# Fitting a nanobody to a glyoxalase-family protein

The surface this nanobody covers is a patch of strands and adjoining loops on a Burkholderiales protein of the glyoxalase/bleomycin resistance protein/dioxygenase superfamily. Every structure and binding effect described here is predicted by computation, not measured.

Target sequence: MQTKINWFEIPSNDFARATRFYETLFDTTLRIEGATADLMQMAIFTSPDGDTCGCITHSEHQKPSSNGTMVYLDAGASIDTVIQRITPAGGKVYVPKTQLPDDIGYMAHFVDTEGNLIGLHAMH

Starting nanobody: QVQLQESGGGLVQPGGSLRLSCAASGSNFDDYAFGWYRQPPGKQREWVATIIPGGYTYYADSVKGRFAISRDNAKNTVYLQMNDLKPEDTAVYYCNAVSPEEESWGQGTQVTVSS

Predicted starting complex, target first:
Amino acid sequence: MQTKINWFEIPSNDFARATRFYETLFDTTLRIEGATADLMQMAIFTSPDGDTCGCITHSEHQKPSSNGTMVYLDAGASIDTVIQRITPAGGKVYVPKTQLPDDIGYMAHFVDTEGNLIGLHAMH
Amino acid sequence: QVQLQESGGGLVQPGGSLRLSCAASGSNFDDYAFGWYRQPPGKQREWVATIIPGGYTYYADSVKGRFAISRDNAKNTVYLQMNDLKPEDTAVYYCNAVSPEEESWGQGTQVTVSS
Repeated sequence: MQTKINWFEIPSNDFARATRFYETLFDTTLRIEGATADLMQMAIFTSPDGDTCGCITHSEHQKPSSNGTMVYLDAGASIDTVIQRITPAGGKVYVPKTQLPDDIGYMAHFVDTEGNLIGLHAMH
Repeated sequence: QVQLQESGGGLVQPGGSLRLSCAASGSNFDDYAFGWYRQPPGKQREWVATIIPGGYTYYADSVKGRFAISRDNAKNTVYLQMNDLKPEDTAVYYCNAVSPEEESWGQGTQVTVSS
């Protein structure tokens, strides 16, 4: 059996702020699910093919944290394009662009508007 | 809010060494990621090295193997050991501290590598 990530969730305290942050970072629109009165709201990451892999959430049972599991989001063709948007969008660069060994690409770490510590990866 | 003060800059010949210090005062030193950045004459500020809580280190490719970042939690101080210095390392060096709540910068210290 192959292990792979099926779904991830990034919690938020301010759902609209978090949604705008990630839409700005990836120059995209997230698909919103859940009404304002619902127990849970989601902003879903969609690929150009329409596939989904995870979301930004707002709920009472998940809270932003800089500890625990770190997800690395795909920065696409150039990690620099996403990194340069972090600070203007309201985030903080935590570990800047770092070349990984053995030609496995580049990574960075950032703190989003909610206080989550998130990774980025790209081959360039 | 953490306050940062760099020291240890100066004039050094190519191939020489220099150690920069960044004294941190205020809140919990141990909770921050600390970084060194530099601004060469007429250029934008660029990242040099970062040390995160727990001590893991990251380096820009241009300085790997020549520079070493470290932290001394007992002295609330971050260091940048710079070896095999080159003229292109000439810059104002800035210390930076980042946590989920804040980001702070020092005022900088000049390093000049010249014959």

Residues are numbered sequentially along each chain, without an antibody numbering scheme. Initially, the nanobody's Ala33 (CDR1), Ile52 (CDR2) and Val98 (CDR3) gather around target Tyr94. Its Trp47 meets target Pro96, its Tyr58 meets target Val95 and Met107, and its Pro100 backbone hydrogen-bonds to target Lys92. Each step makes swaps in the parent sequence, the best nanobody so far.

## Step 1: A33Y+E102F

What is A33Y+E102F likely to do to binding? Likely diminish it greatly. Tyr33 reaches beyond target Tyr94 to Val95 and Leu117 and hydrogen-bonds to His109, but the binder's Ile52 loses target Tyr94. Phe102 in CDR3 remains peripheral. The ring at 33 may crowd its neighbours, though neither swap is isolated.

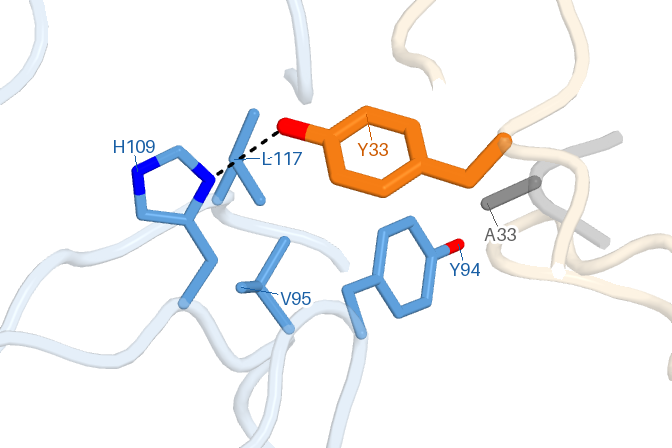
A33Y near target Tyr94, Val95, His109 and Leu117, with the old side chain gray, the new one orange and target residues blue. In every panel, a dashed line is a polar contact in that particular model; the description keeps to bonds found in a majority of the models.

## Step 2: A33I

How is predicted binding affected by A33I? Positively, and this becomes the parent sequence. Isoleucine keeps alanine's contact with target Tyr94 and adds Val111, plausibly filling a hydrophobic gap. The pose shifts, letting the binder's Thr50 lie against target Tyr94 and hydrogen-bond to its backbone.

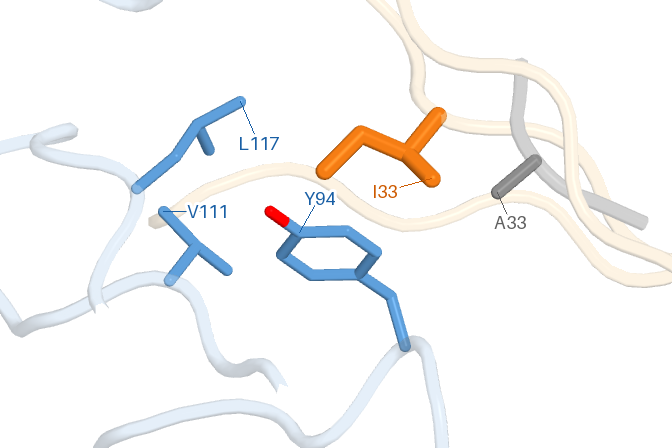
A33I near target Tyr94, Val111 and Leu117.

## Step 3: I52Y+E103H

Which is predicted to bind more tightly, the I52Y+E103H variant or the parent sequence? The parent, by far. Ile52 sits against target Tyr94 and Leu117, whereas tyrosine gives up Tyr94 for Val95 and a hydrogen bond to His109. In CDR3, His103 only grazes target Lys92, which glutamate rested against. Either loss could matter.

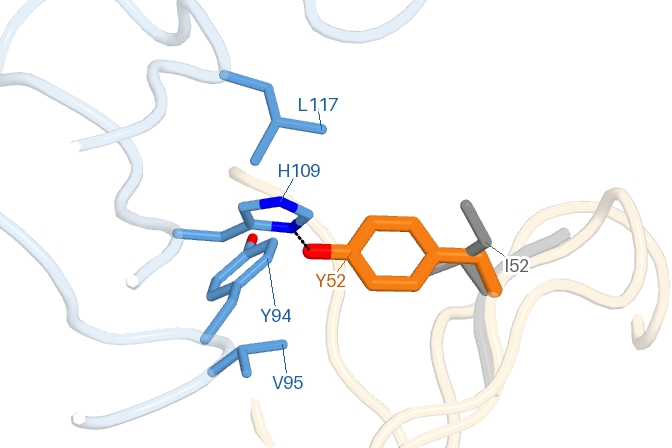
I52Y near target Tyr94, Val95, His109 and Leu117, with the old binder laid onto the new pose.

## Step 4: I52Q

How would you characterise the impact of I52Q on the modelled bound state? It is destabilised. Glutamine retains target Tyr94 but loses Leu117, suggesting that a polar amide suits this greasy spot less well than isoleucine.

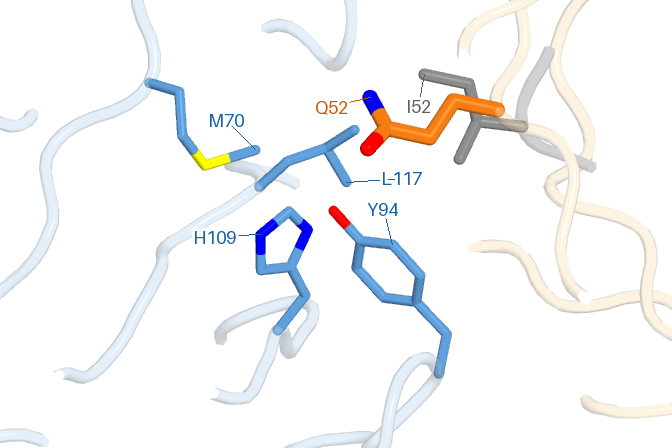
I52Q near target Met70, Tyr94, His109 and Leu117.

## Step 5: T50Y+Y58H

After T50Y+Y58H, how well does this nanobody bind? Probably far less well than before. The model finds no reliable placement, so the new contacts are unknown. Both CDR2 swaps remove hydrogen-bonding partners: Thr50 for the backbone of target Tyr94, and Tyr58 for target His109.

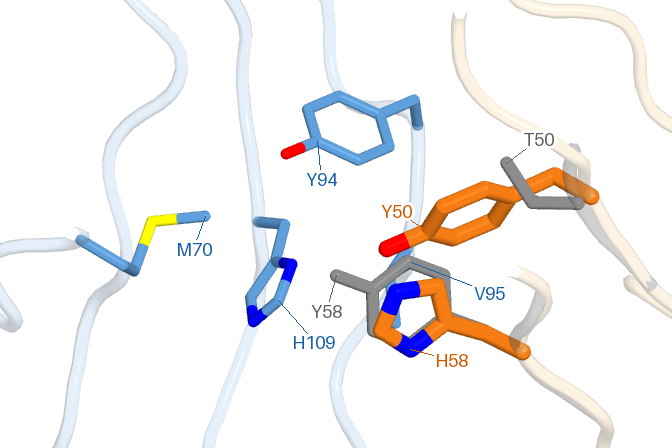
T50Y+Y58H laid onto the earlier pose, near target Met70, Tyr94, Val95 and His109.

## Step 6: I33W+I52M

Does I33W+I52M make a better or a worse binder? A much worse one is predicted, with no dependable docking position. The pair replaces the isoleucines that cover target Tyr94, Val111 and Leu117. Tryptophan may be too bulky, but methionine could contribute.

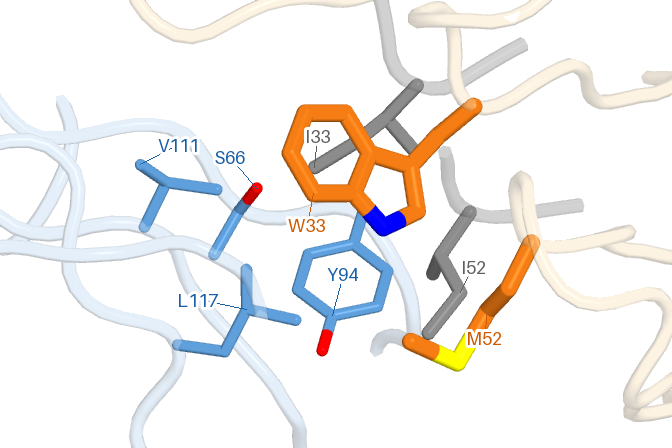
I33W+I52M near target Ser66, Tyr94, Val111 and Leu117.

## Step 7: Y58H

What is Y58H alone likely to do to binding? Likely little, and the parent sequence stays. Histidine keeps target Val95 but loses tyrosine's packing and hydrogen bond with His109. That bond appears dispensable, which casts suspicion on T50Y in step 5.

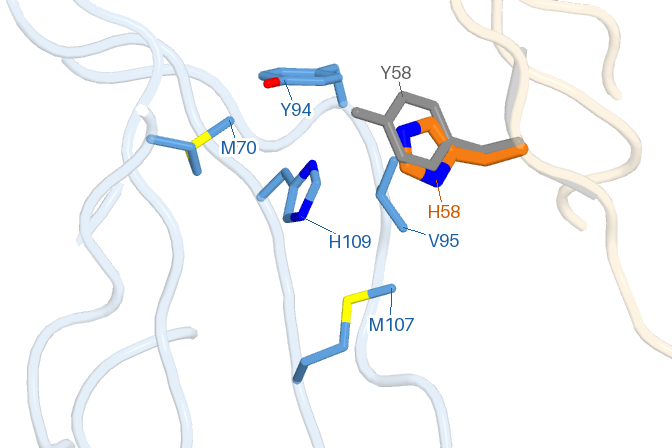
Y58H near target Met70, Tyr94, Val95, Met107 and His109.

## Step 8: V98I+E102D

How does predicted binding respond to V98I+E102D? It improves, and both swaps are carried forward. In the parent, Val98 touches only target Lys92, while the longer isoleucine also reaches Tyr94. Asp102 stays peripheral, and the binder's Ser99 gains a backbone hydrogen bond to target Lys92. Better packing or a better-set loop could be responsible.

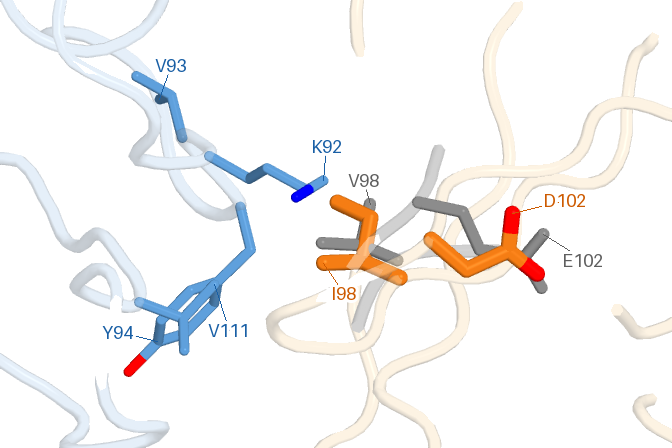
V98I+E102D near target Lys92, Val93, Tyr94 and Val111.

## Step 9: I33A

Which should bind more tightly, the I33A variant or the parent sequence? The prediction favors the parent. Alanine cannot reach target Val111, the pose shifts, and the binder's Thr50 loses its hold on target Tyr94. This mirrors step 2 and suggests that Ile33 helps seat the whole nanobody.

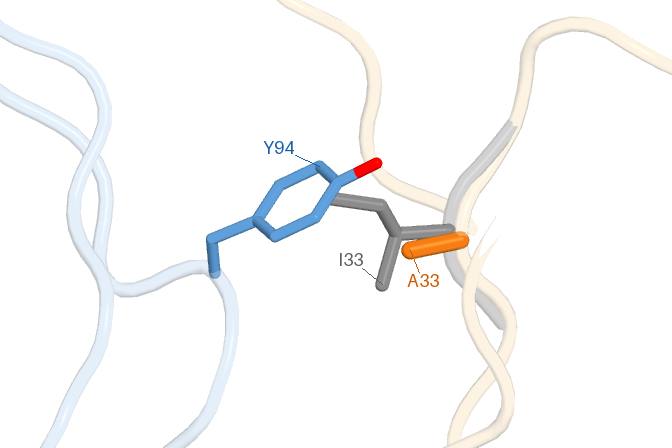
I33A near target Tyr94, with the old binder laid onto the new pose.

## Step 10: I33A+E101R

What impact does I33A+E101R have on the computed bound state? It destabilises it. The losses of step 9 recur, while CDR3's Arg101, like glutamate, only brushes target Lys92. New contacts from framework Asp61 and Lys64 to target Gln99 evidently do not compensate.

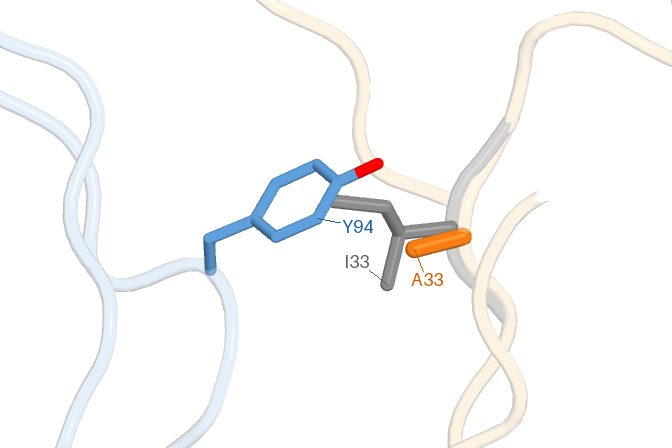
I33A near target Tyr94, with the old binder laid onto the new pose.

## Step 11: I33Y+I98V

After I33Y+I98V, how well does the nanobody bind? Probably much less well. Val98 keeps isoleucine's partners, target Lys92 and Tyr94. Tyr33 trades target Val111 for Val95, Leu117 and His109, while the binder's Ile52 loses target Tyr94 and Leu117. The echo of step 1 suggests that the ring displaces useful packing.

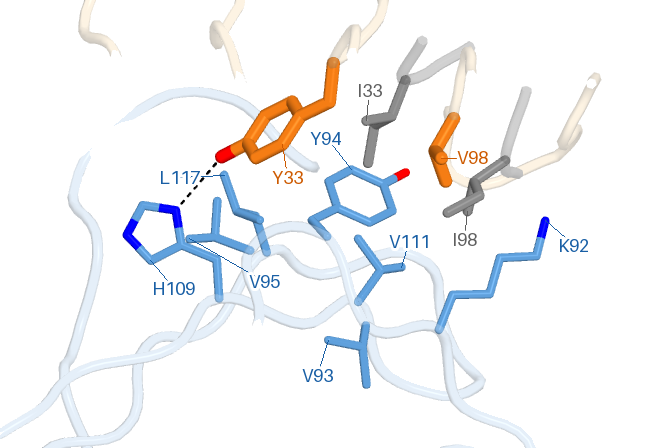
I33Y+I98V near target Lys92, Tyr94, Val95, His109, Val111 and Leu117.

## Step 12: Y56R+S99R

Does Y56R+S99R turn this into a better or a worse binder? A better one, by prediction, and both swaps join the parent sequence. Position 56 in CDR2 has no lasting target contact before or after, and Arg99 keeps serine's backbone hydrogen bond to target Lys92. The binder's Pro100 gains target Val111, but the contacts do not reveal which swap helps, or how.

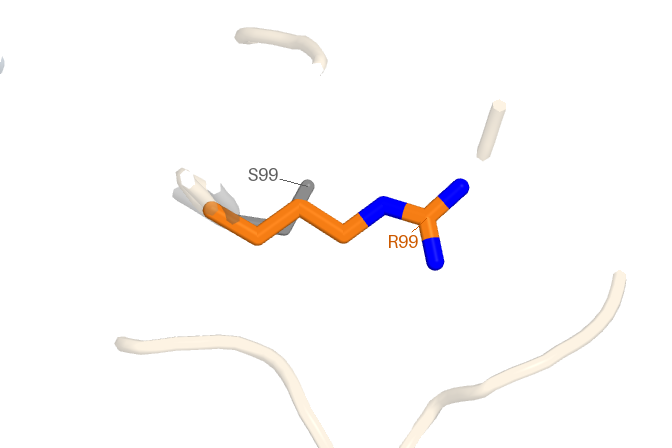
S99R, with no target residue close enough to be drawn.

## Step 13: P100H

What is P100H likely to do to binding? Likely weaken it sharply. Proline rests on target Val111 and Gly115 and hydrogen-bonds through its backbone to Lys92; histidine merely skims them. The binder's Arg99 also loses its bond to target Lys92. Proline's rigid ring may hold CDR3 in a shape that fits.

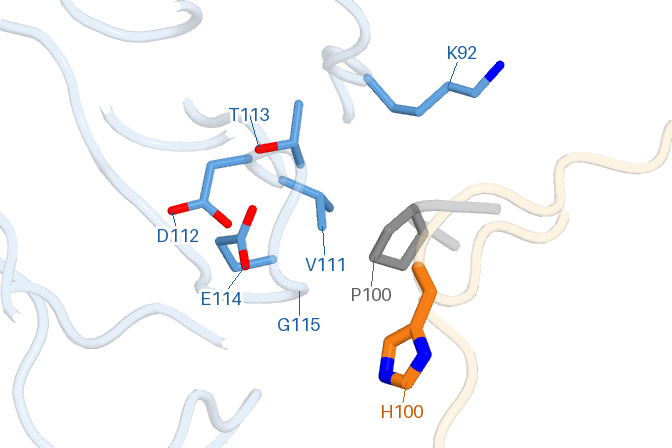
P100H near target Lys92, Val111, Glu114 and Gly115.

## Step 14: I52M+P100Q

How is predicted binding affected by I52M+P100Q? Very negatively. Met52 loses target Leu117, and Gln100 hardly reaches target Val111 and Gly115. CDR3's backbone hydrogen bonds to target Lys92 vanish too. Both changes resemble earlier setbacks, so the blame cannot be divided.

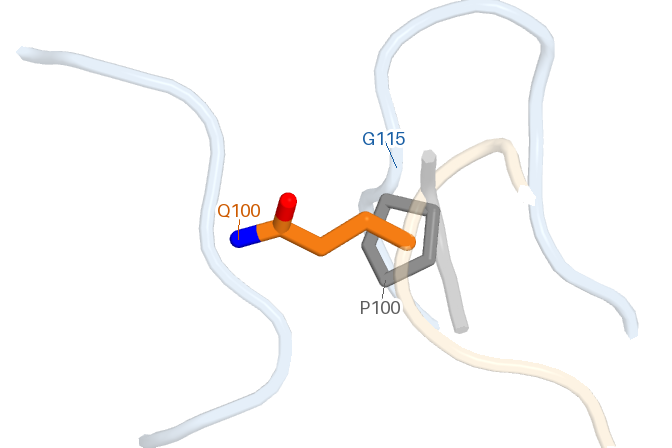
P100Q near target Gly115, with the old binder laid onto the new pose.

## Step 15: R99K+P100H

Which is expected to bind more tightly, the R99K+P100H variant or the parent sequence? The parent. His100 now hydrogen-bonds to the backbone of target Glu114 and Gly115, perhaps explaining a smaller drop than in step 13. However, neither it nor Lys99 holds target Lys92, and the binder's Ile33 loses target Val111.

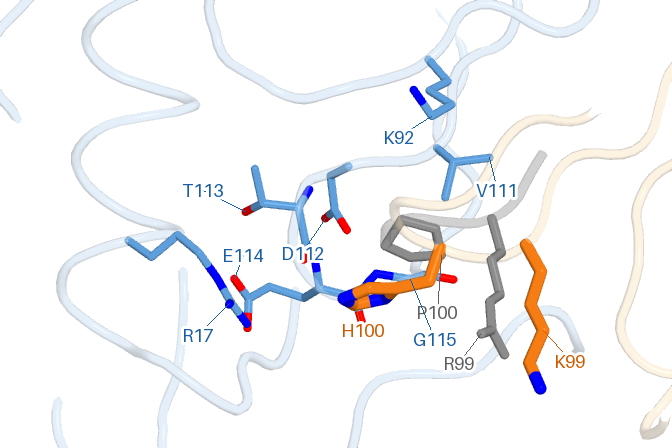
R99K+P100H near target Lys92, Val111, Glu114 and Gly115.

## Step 16: T50I

How would you describe the effect of T50I on the modelled bound state? It is strongly destabilised, with no trustworthy placement. Isoleucine is branched like threonine, but is larger and lacks a hydroxyl to offer the backbone of target Tyr94. Either difference could matter.

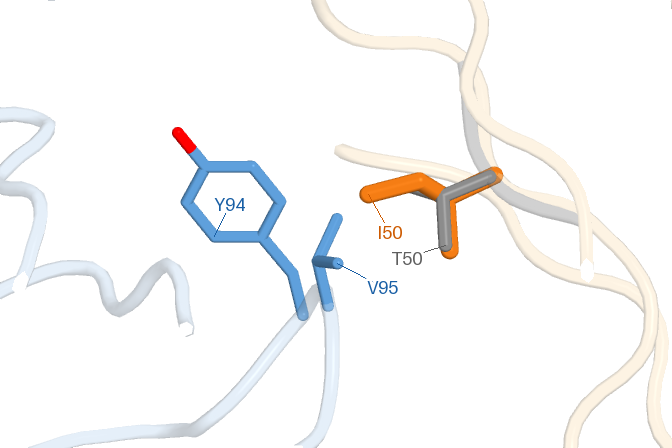
T50I laid onto the earlier pose, near target Tyr94 and Val95.

## Step 17: T50Y

After T50Y, how well does the nanobody bind? Probably far less well, and again no convincing complex emerges. Tyrosine has a hydroxyl, but at the end of a large ring, presumably too far out to replace threonine's bond to target Tyr94. This swap could account for step 5 by itself.

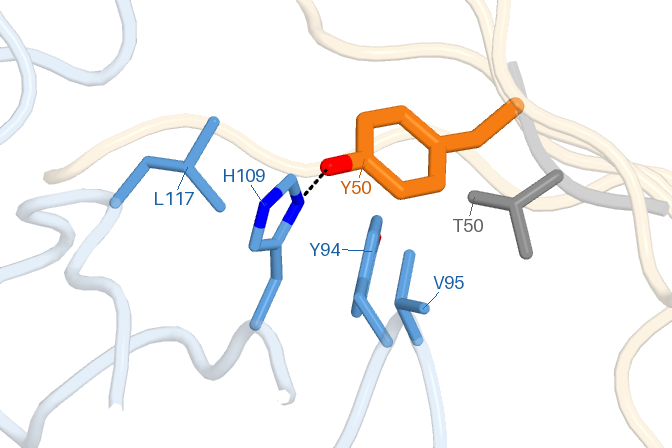
T50Y near target Tyr94, Val95, His109 and Leu117.

## Step 18: R56Y+D102E

Does R56Y+D102E give a better or a worse binder? A worse one is predicted. Neither new residue touches the target consistently. The binder's Glu103 gains a salt bridge to target Lys92, but Arg99 and Pro100 lose their backbone bonds to that lysine, apparently a poor trade.

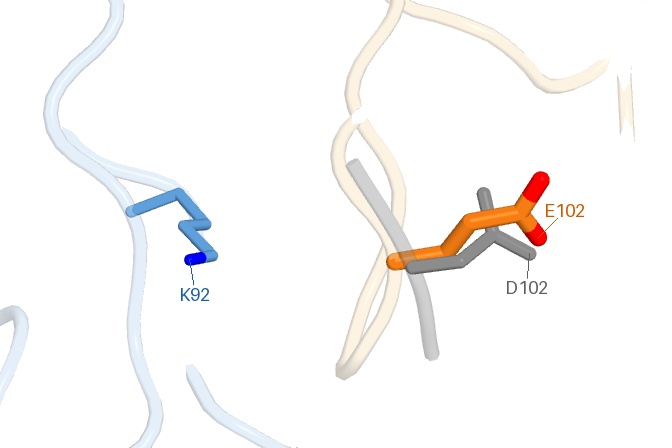
D102E near target Lys92.

## Step 19: D102G

What is D102G likely to do to binding? Likely diminish it. Glycine, like aspartate, only grazes target Lys92, yet the binder's Arg99 and Pro100 again lose their backbone bonds to it. Since both glutamate and glycine accompany this loss, aspartate may help position the loop.

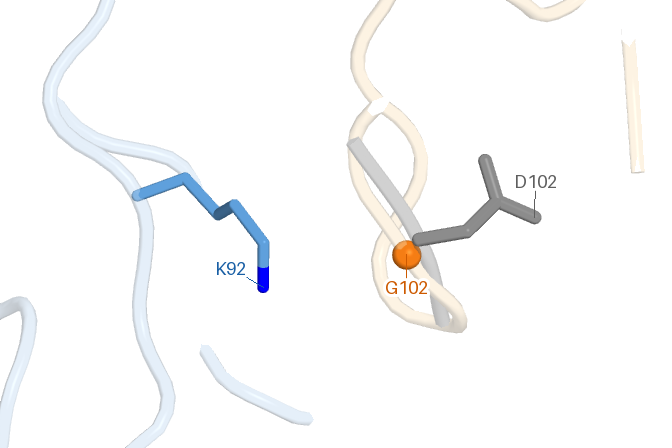
D102G near target Lys92.

## What this target wants from a binder

The best design comes from step 12 and carries A33I+Y56R+V98I+S99R+E102D. It is predicted to bind far better than the start, with a confidently modelled interface.

Final nanobody: QVQLQESGGGLVQPGGSLRLSCAASGSNFDDYIFGWYRQPPGKQREWVATIIPGGRTYYADSVKGRFAISRDNAKNTVYLQMNDLKPEDTAVYYCNAIRPEDESWGQGTQVTVSS

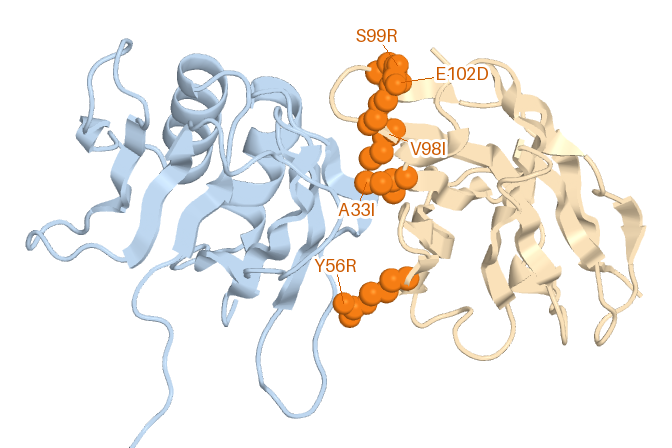
The final complex, with the target pale blue, the binder pale orange and side chains that differ from the start as orange spheres.

The predictions favor medium-sized, branched hydrophobic side chains around target Tyr94. The binder's Ile33 also reaches target Val111, Ile52 reaches target Leu117, and Ile98 reaches target Lys92. Position 50 favors threonine, small and able to hydrogen-bond to the backbone of target Tyr94. Binder positions 47 and 58 cover target Val95 with aromatic rings, and 58 tolerates histidine.

In CDR3, the predictions favor proline at 100 and aspartate at 102, which appear to keep the loop's backbone bonded to target Lys92. The arginines at 56 and 99 help as a pair, for unclear reasons.

The models argue against alanine or large aromatics at 33, a polar amide at 52, larger residues at 50, and replacing Pro100. A new hydrogen bond or salt bridge is a poor bargain in these predictions when it costs the packing on target Tyr94 or the backbone grip on target Lys92.